# Fitting a minibinder to integration host factor

The site on this target, integration host factor from a Pseudonocardiales bacterium, posed a mixed chemical problem. An N-terminal loop and an alanine-rich helix offered nonpolar surface, but arginines and lysines crowded around it. A binder had to cover the oily patches while living beside all that positive charge.

Target sequence: MALPTLTPQQRQDALRKAAAARTARKQLCAAIARGELTIPEVLDRATTDSMVAKTRVTQLLKSVPGYGEVKVTALMEQTGIAPSRRAGGLGERQRRALCDALR

Starting binder, 75 residues in three helices: SDEEMRKRIFDLFKDLEKEFLNFAKRKGWPANPEMKDFTKEFLEIILGLLVEKYKGQPTLVRLIKEAHKEAMKAI

Backbone model:
Amino acid sequence: MALPTLTPQQRQDALRKAAAARTARKQLCAAIARGELTIPEVLDRATTDSMVAKTRVTQLLKSVPGYGEVKVTALMEQTGIAPSRRAGGLGERQRRALCDALR
Amino acid sequence: SDEEMRKRIFDLFKDLEKEFLNFAKRKGWPANPEMKDFTKEFLEIILGLLVEKYKGQPTLVRLIKEAHKEAMKAI
């Protein structure tokens, strides 16, 4: 059984893919901060977009105008969502609770 | 042995982690708590490539997944 390997090209492509995901995530959060995207819209995208699905719920909430660390912590406790939960990992009830609380 | 192979695969993930951090440094990305999340995402991408490449070798794929889980905890 030989040690698994990746070619230099595969490693470089993986680095580029990680960089693209970081950029896309920053743009996603910036759009939330500008009011161009709502949390319900982002959670909808999480069902079809892997980058969005892997984004922490706390990171998304901290992008909402007026939501700092304290408000985000309180909201996560109120909705029963674990602090490390990613957008793609929310159940239907959790999604609804979160969206309702943000009204 | 399977144990020795798992340890070598873990070391491979650690070497790739270093490669990513050097790449991030060259990009000028800040060394902040969010960097751990980016590093973990890179290792997830690597896992996907390795699992696809070695999908015909179930024992090796299991060891890759185990080593990956260990490497993620170590970040």

All structures and binding changes here were a model's predictions, not observations. Each candidate was built on the baseline, the best design up to that point, and compared with it.

## 1. E19D, W29F and F42R

With E19D, W29F and F42R in place, the binder was predicted to bind far worse. Asp19 lost the salt bridge to target Arg11, and Phe29 let go of target Ala19 and only grazed Arg22. Arg42 put a charge against the target's nonpolar Leu15 and Ala18 and lost Ala14. That was plausibly costly, but no change could be blamed individually.

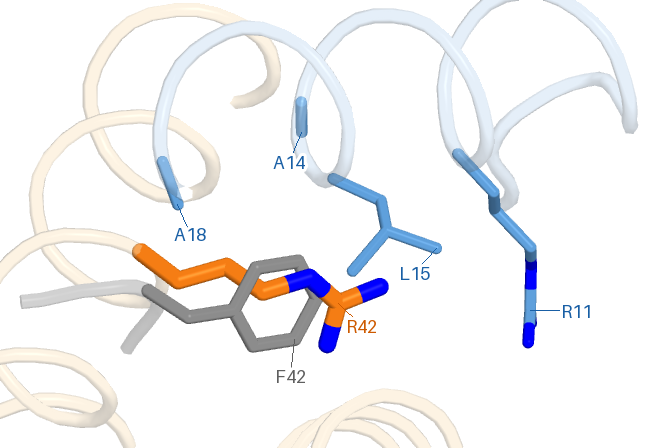
F42R beside target Arg11, Ala14, Leu15 and Ala18, with the old side chain gray, the new one orange and the target blue. In every panel, a dashed line is a polar contact in that particular model; a bond that most other predictions lack is treated as absent in the text.

## 2. E19S

After E19S, the predicted affinity was about the same. Glu19 had paired with target Arg11, whereas serine made no lasting contact. The salt bridge apparently contributed little, as often happens when water competes for both charges.

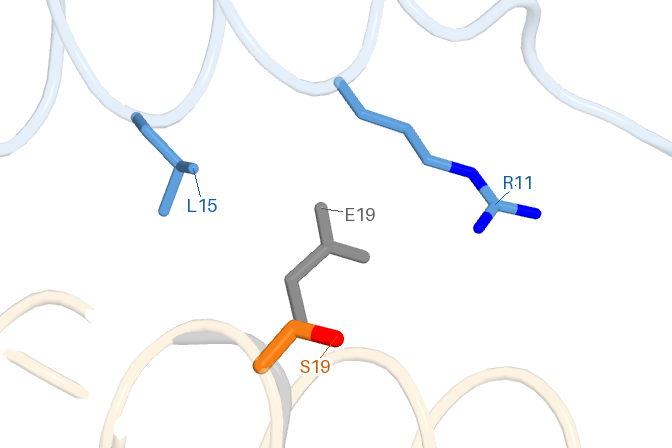
E19S near target Arg11 and Leu15.

## 3. L16F, I45D and A74E

Introduced together, L16F, I45D and A74E produced a predicted gain in binding. Phe16 kept leucine's contact with target Arg11 and also reached Leu6. Asp45 gave up the target's Ala14 and Ala18 but formed a salt bridge with Lys17. Position 74 stayed off the interface. Fuller packing and added negative charge may both have helped, and all three changes entered the baseline.

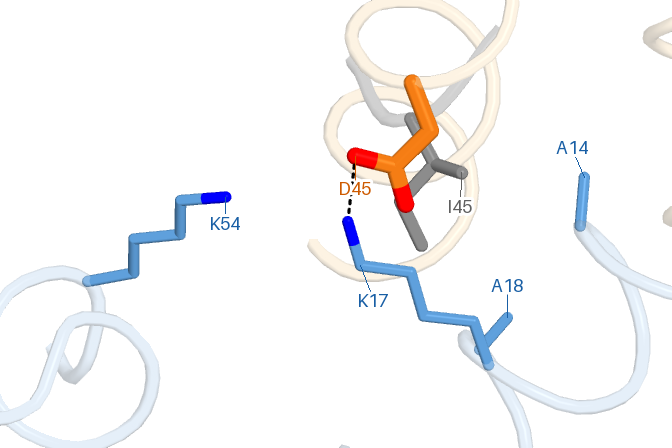
I45D with target Ala14, Lys17, Ala18 and Lys54.

## 4. D45Y

The D45Y variant was modelled to bind about as tightly as the baseline. Tyrosine surrendered the salt bridge but lay against target Ala14 and Lys17, so nonpolar contact may have compensated for the lost charge. Asp45 stayed.

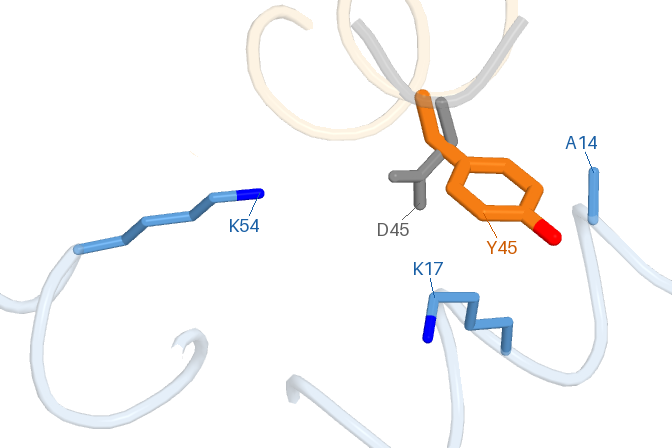
D45Y among target Ala14, Lys17 and Lys54.

## 5. W29E

W29E came out as likely looser than the baseline. Trp29, in a binder loop, had covered target Ala19 and Arg22. Glutamate formed a salt bridge with Arg22 but abandoned Ala19. The broad ring was apparently worth more here than a complementary charge.

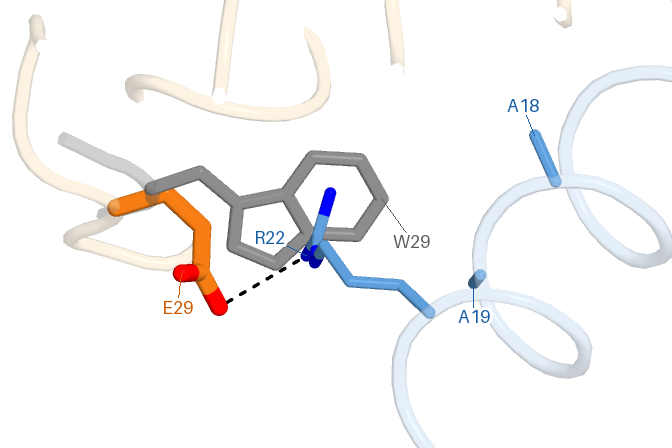
W29E facing target Ala18, Ala19 and Arg22.

## 6. F23M

With F23M in place, predicted binding hardly moved. Methionine rested on target Leu15 and Ala19 as phenylalanine had, suggesting that this patch did not require an aromatic ring.

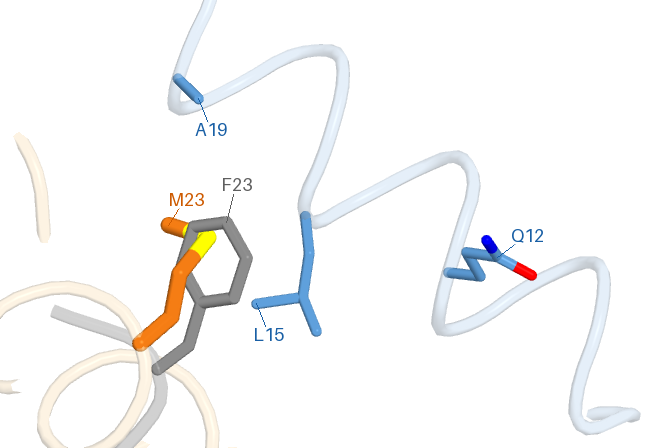
F23M alongside target Gln12, Leu15 and Ala19.

## 7. K40I

After K40I, the computed affinity was higher. Lys40 had no lasting target contact in the baseline, and isoleucine only brushed target Arg86, so packing explained little. Lys40 had sat near target Arg56 in the starting model, however, and removing its charge plausibly eased repulsion. Ile40 was carried forward.

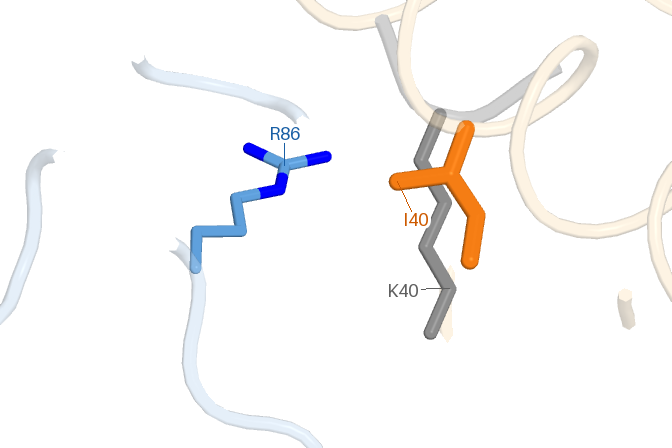
K40I near target Arg86.

## 8. M5F

Introduced into the new baseline, M5F produced no clear change in predicted binding. Phenylalanine met the same target residues as methionine, Met1, Ala2 and Leu3, while binder Leu63 lost touch with target Met1. The ring offered no evident advantage.

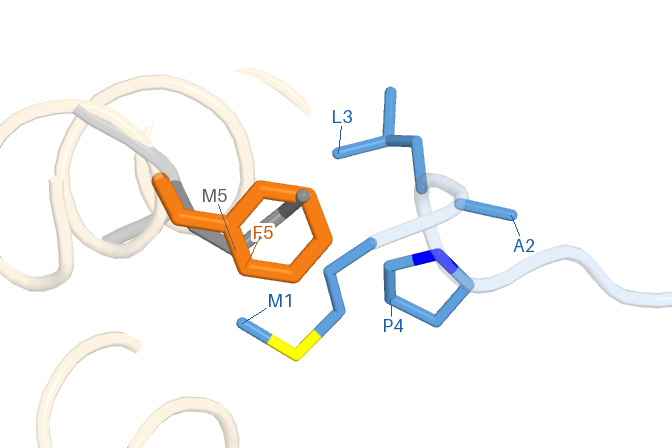
M5F against target Met1, Ala2, Leu3 and Pro4.

## 9. F23W

The complex with the F23W variant was predicted to be about as tight as the baseline's. Tryptophan again covered target Leu15 and Ala19, with some contacts shifting elsewhere. Together with the methionine result, this suggested that position 23 accepted large nonpolar side chains of varied shape.

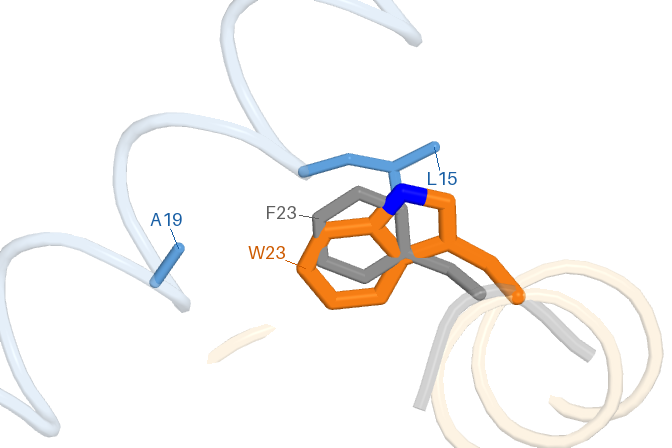
F23W over target Leu15 and Ala19.

## 10. E44P

E44P was computed to be far looser than the baseline. Glu44 had formed a salt bridge with target Arg86, whereas proline only skimmed Lys54. Proline also lacks the amide hydrogen that a helix needs, and it may have distorted the binder's second helix. Binder Glu34 and Glu41 lost contacts with target Gln59 and Lys54, respectively, so the damage probably went beyond the missing charge.

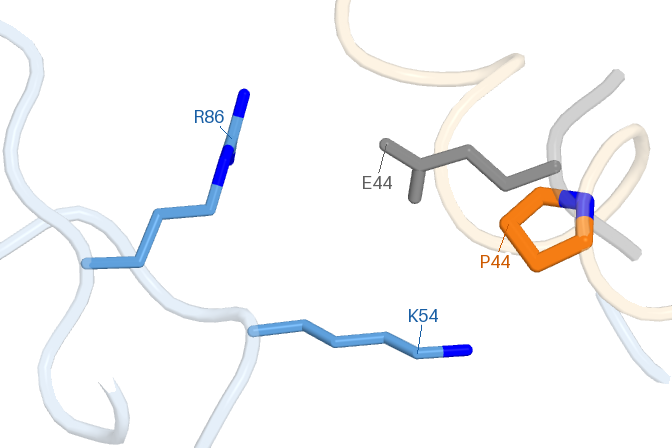
E44P with target Lys54 and Arg86.

## 11. L12Y, E44R and L49G

With L12Y, E44R and L49G in place, predicted binding was much worse. Tyr12 left target Pro4 for Thr5 and a hydrogen bond to the Leu6 backbone. Arg44 lost the pairing with target Arg86 and reversed the charge, while Gly49 all but released target Leu6. Glycine also tends to destabilize helices. The new hydrogen bond did not rescue the combination.

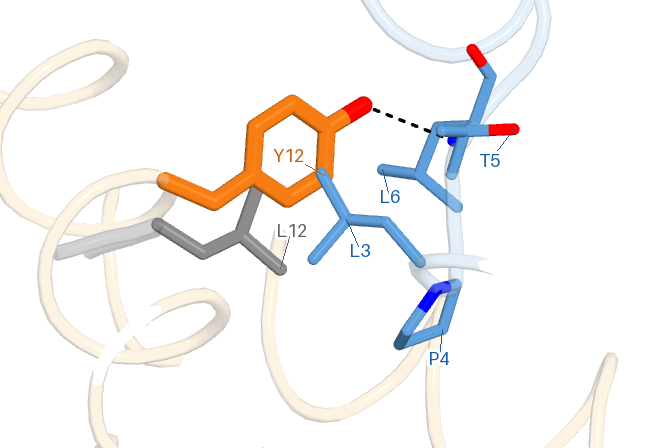
L12Y beside target Leu3, Pro4, Thr5 and Leu6.

## 12. M5F, I9R and L49I

After M5F, I9R and L49I, the modelled affinity was far lower. Phe5 retained only target Leu3, Arg9 lost isoleucine's hold on target Pro4, and Ile49 merely grazed target Leu6, Gln10 and Ala14. Since M5F alone had been neutral, suspicion fell on the other two, especially the charge at a formerly nonpolar contact, though neither was tested alone.

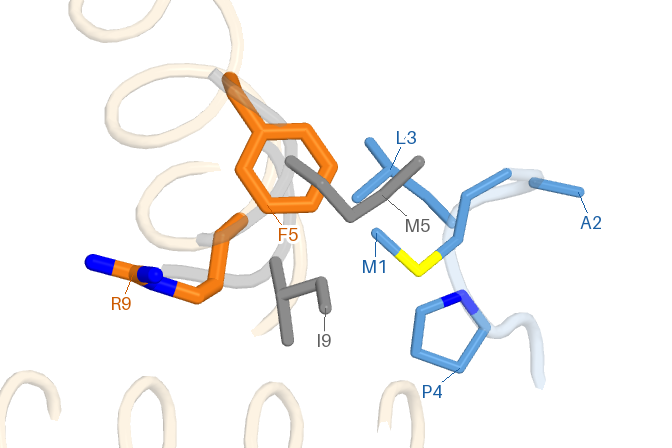
M5F and I9R near target Met1, Ala2, Leu3 and Pro4.

## 13. M5S

Introduced alone, M5S produced no net change in predicted binding. Serine gave up target Ala2 and Leu3 and scarcely reached Met1. With both a ring and a small polar group tolerated, position 5 seemed to contribute little despite its contacts.

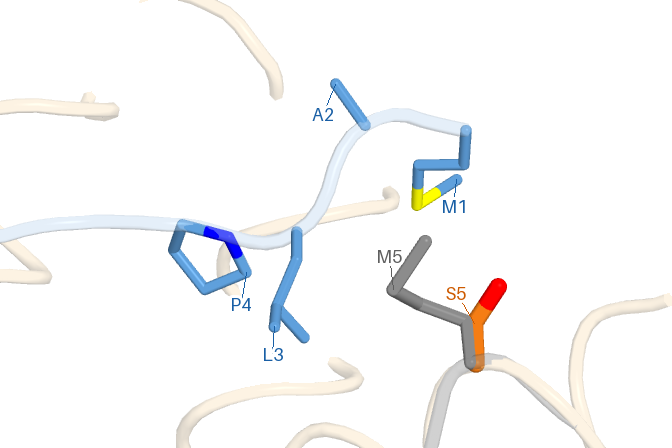
M5S by target Met1, Ala2, Leu3 and Pro4.

## 14. L49T

The L49T variant was expected to bind about as tightly as the baseline. Threonine still met target Leu6, perhaps through its methyl group. Elsewhere, a salt bridge from binder Asp45 to target Lys54 and a hydrogen bond from binder Lys53 to target Thr5 lapsed without evident cost.

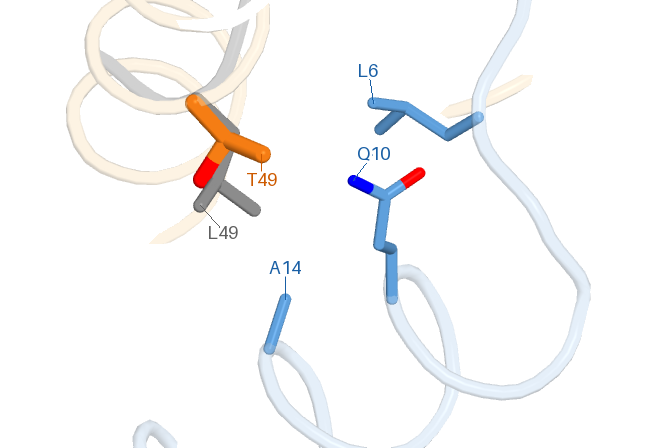
L49T with target Leu6, Gln10 and Ala14.

## 15. F16V, E41M and E44I

The combination of F16V, E41M and E44I was predicted to be much looser than the baseline. Val16 lost target Leu6 and hardly reached Arg11. Met41 traded the salt bridge with target Arg25 for contact with Ala21, and Ile44 lost target Arg86. Binder Asp37 picked up Arg25 and Arg86, apparently without making up for the lost packing and acidic groups.

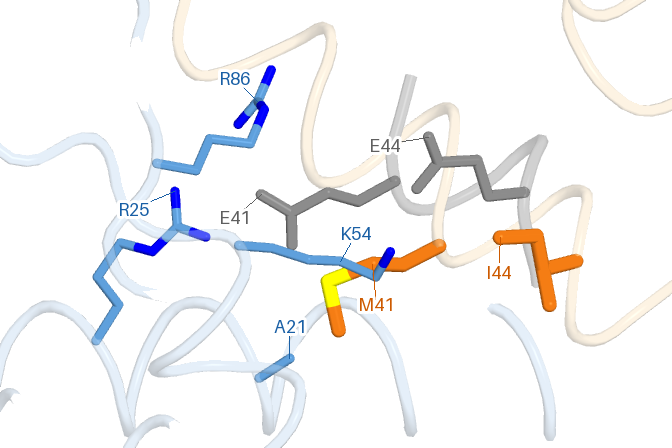
E41M and E44I among target Ala21, Arg25, Lys54 and Arg86.

## 16. E41R, D45T and L60F

With E41R, D45T and L60F in place, the binder was modelled to bind far worse. Arg41 put a positive charge beside target Arg25, where glutamate had paired. Thr45 touched target Ala14 but lost the bridges to Lys17 and Lys54, while Phe60 kept target Met1 and Pro4. Because tyrosine had been tolerated at 45, the charge reversal was the likeliest cause, though it was not isolated.

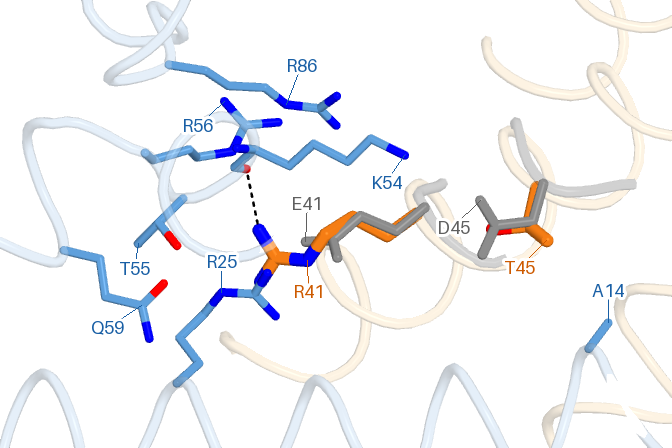
E41R and D45T with surrounding target residues, including Ala14, Arg25, Lys54 and Arg86.

## 17. L49A

After L49A, the predicted affinity was lower. Alanine still touched target Leu6, so no partner was lost outright. Given that threonine had sufficed, a lone methyl group may simply have filled too little space.

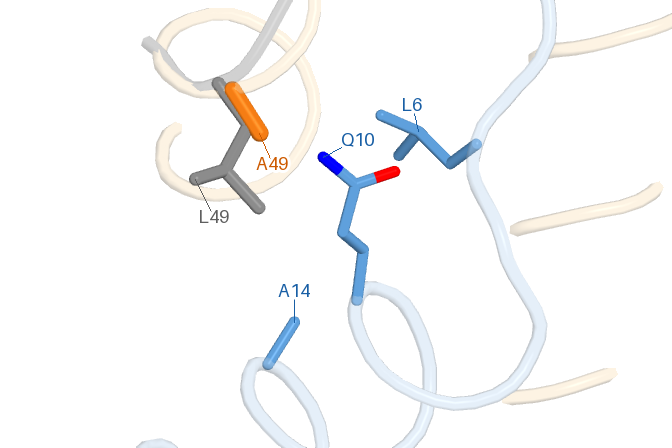
L49A near target Leu6, Gln10 and Ala14.

## 18. F38M

Introduced into the baseline, F38M produced a predicted gain in binding. Both side chains lay against target Arg22, and binder Glu34 even lost its hydrogen bond to target Gln59, so the contacts did not explain the gain. Flexible methionine may have fitted the arginine's aliphatic stem better. Met38 was carried forward.

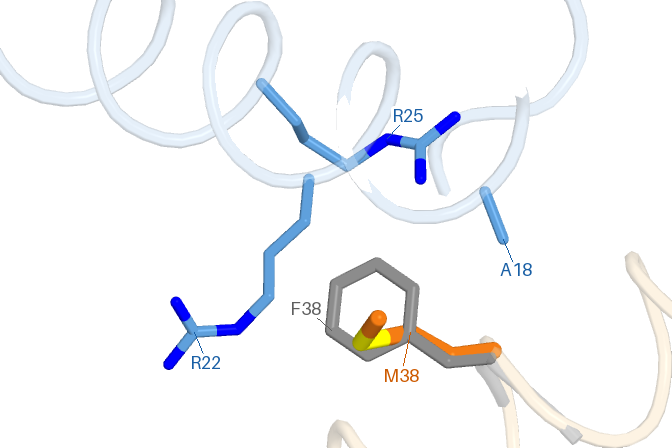
F38M beside target Ala18, Arg22 and Arg25.

## 19. D2W, R8F and L60Y

The variant carrying D2W, R8F and L60Y was computed to bind about as tightly as the baseline. Trp2 settled onto target Met1, Phe8 added target Pro4 to its Leu3 contact, and Tyr60 gained a hydrogen bond to the target's Ala2 backbone. Binder Leu12 and Leu63 lost target Pro4 and Met1, respectively, so the rings may merely have displaced existing contacts. None was kept.

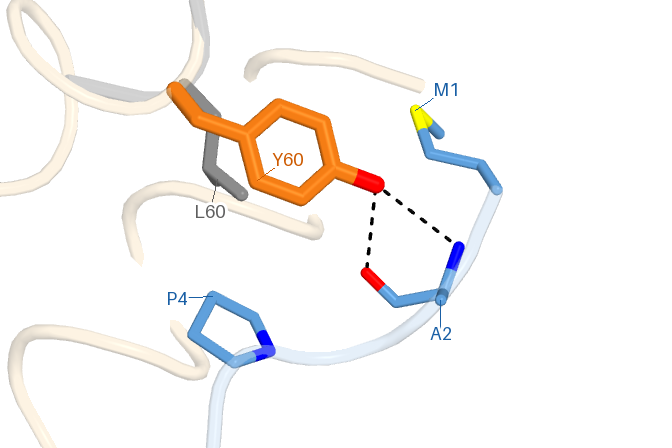
L60Y against target Met1, Ala2 and Pro4.

## What this target wants from a binder

The best design was candidate 18, carrying L16F, F38M, K40I, I45D and A74E. It was predicted to bind far better than the start, with a confidently modelled interface.

Final sequence: SDEEMRKRIFDLFKDFEKEFLNFAKRKGWPANPEMKDMTIEFLEDILGLLVEKYKGQPTLVRLIKEAHKEAMKEI

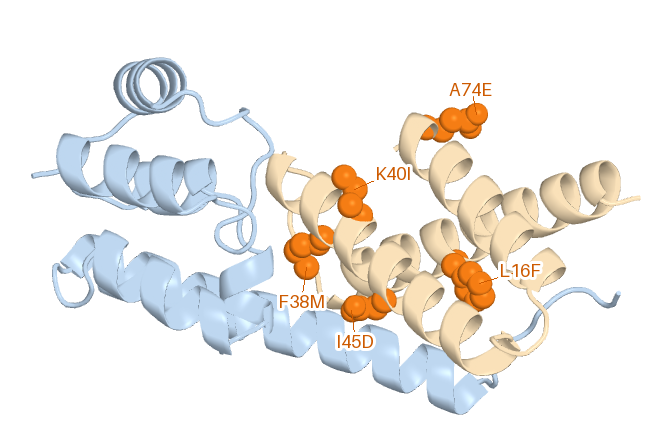
The final complex, with the target pale blue, the binder pale orange and side chains differing from the start as orange spheres.

The predictions favored nonpolar cover for the target's N-terminal loop and adjoining helix. Binder Ile9, Leu12, Tyr54, Leu60 and Ile64 surrounded target Pro4, while Phe16, Ile46, Leu49 and Leu50 met target Leu6. Binder Phe20, Phe23 and Phe42 covered target Leu15, and Trp29 and Met38 lay against target Arg22. Many of these were never tested singly. Among those that were, 29 preferred tryptophan to glutamate, 38 preferred methionine to phenylalanine, 23 accepted several large nonpolar residues, and 49 did better with leucine or threonine than alanine.

Opposite the target's basic patch, the predictions favored an acidic face on the second helix. Binder Asp37 paired with target Arg56, Glu41 with Arg25, Glu44 with Arg86, and Asp45 with Lys17 and Lys54, although tyrosine served equally at 45. Position 40 did better with isoleucine than lysine. Positions 5 and 19 were forgiving, and extra rings around the target's N-terminus brought no net benefit.

The predictions argued against proline within the second helix and against shrinking the side chain at 49 too far. Less directly, since the evidence came from combined changes, they also disfavored arginine at the nonpolar positions 9 and 42 or in place of the glutamates at 41 and 44.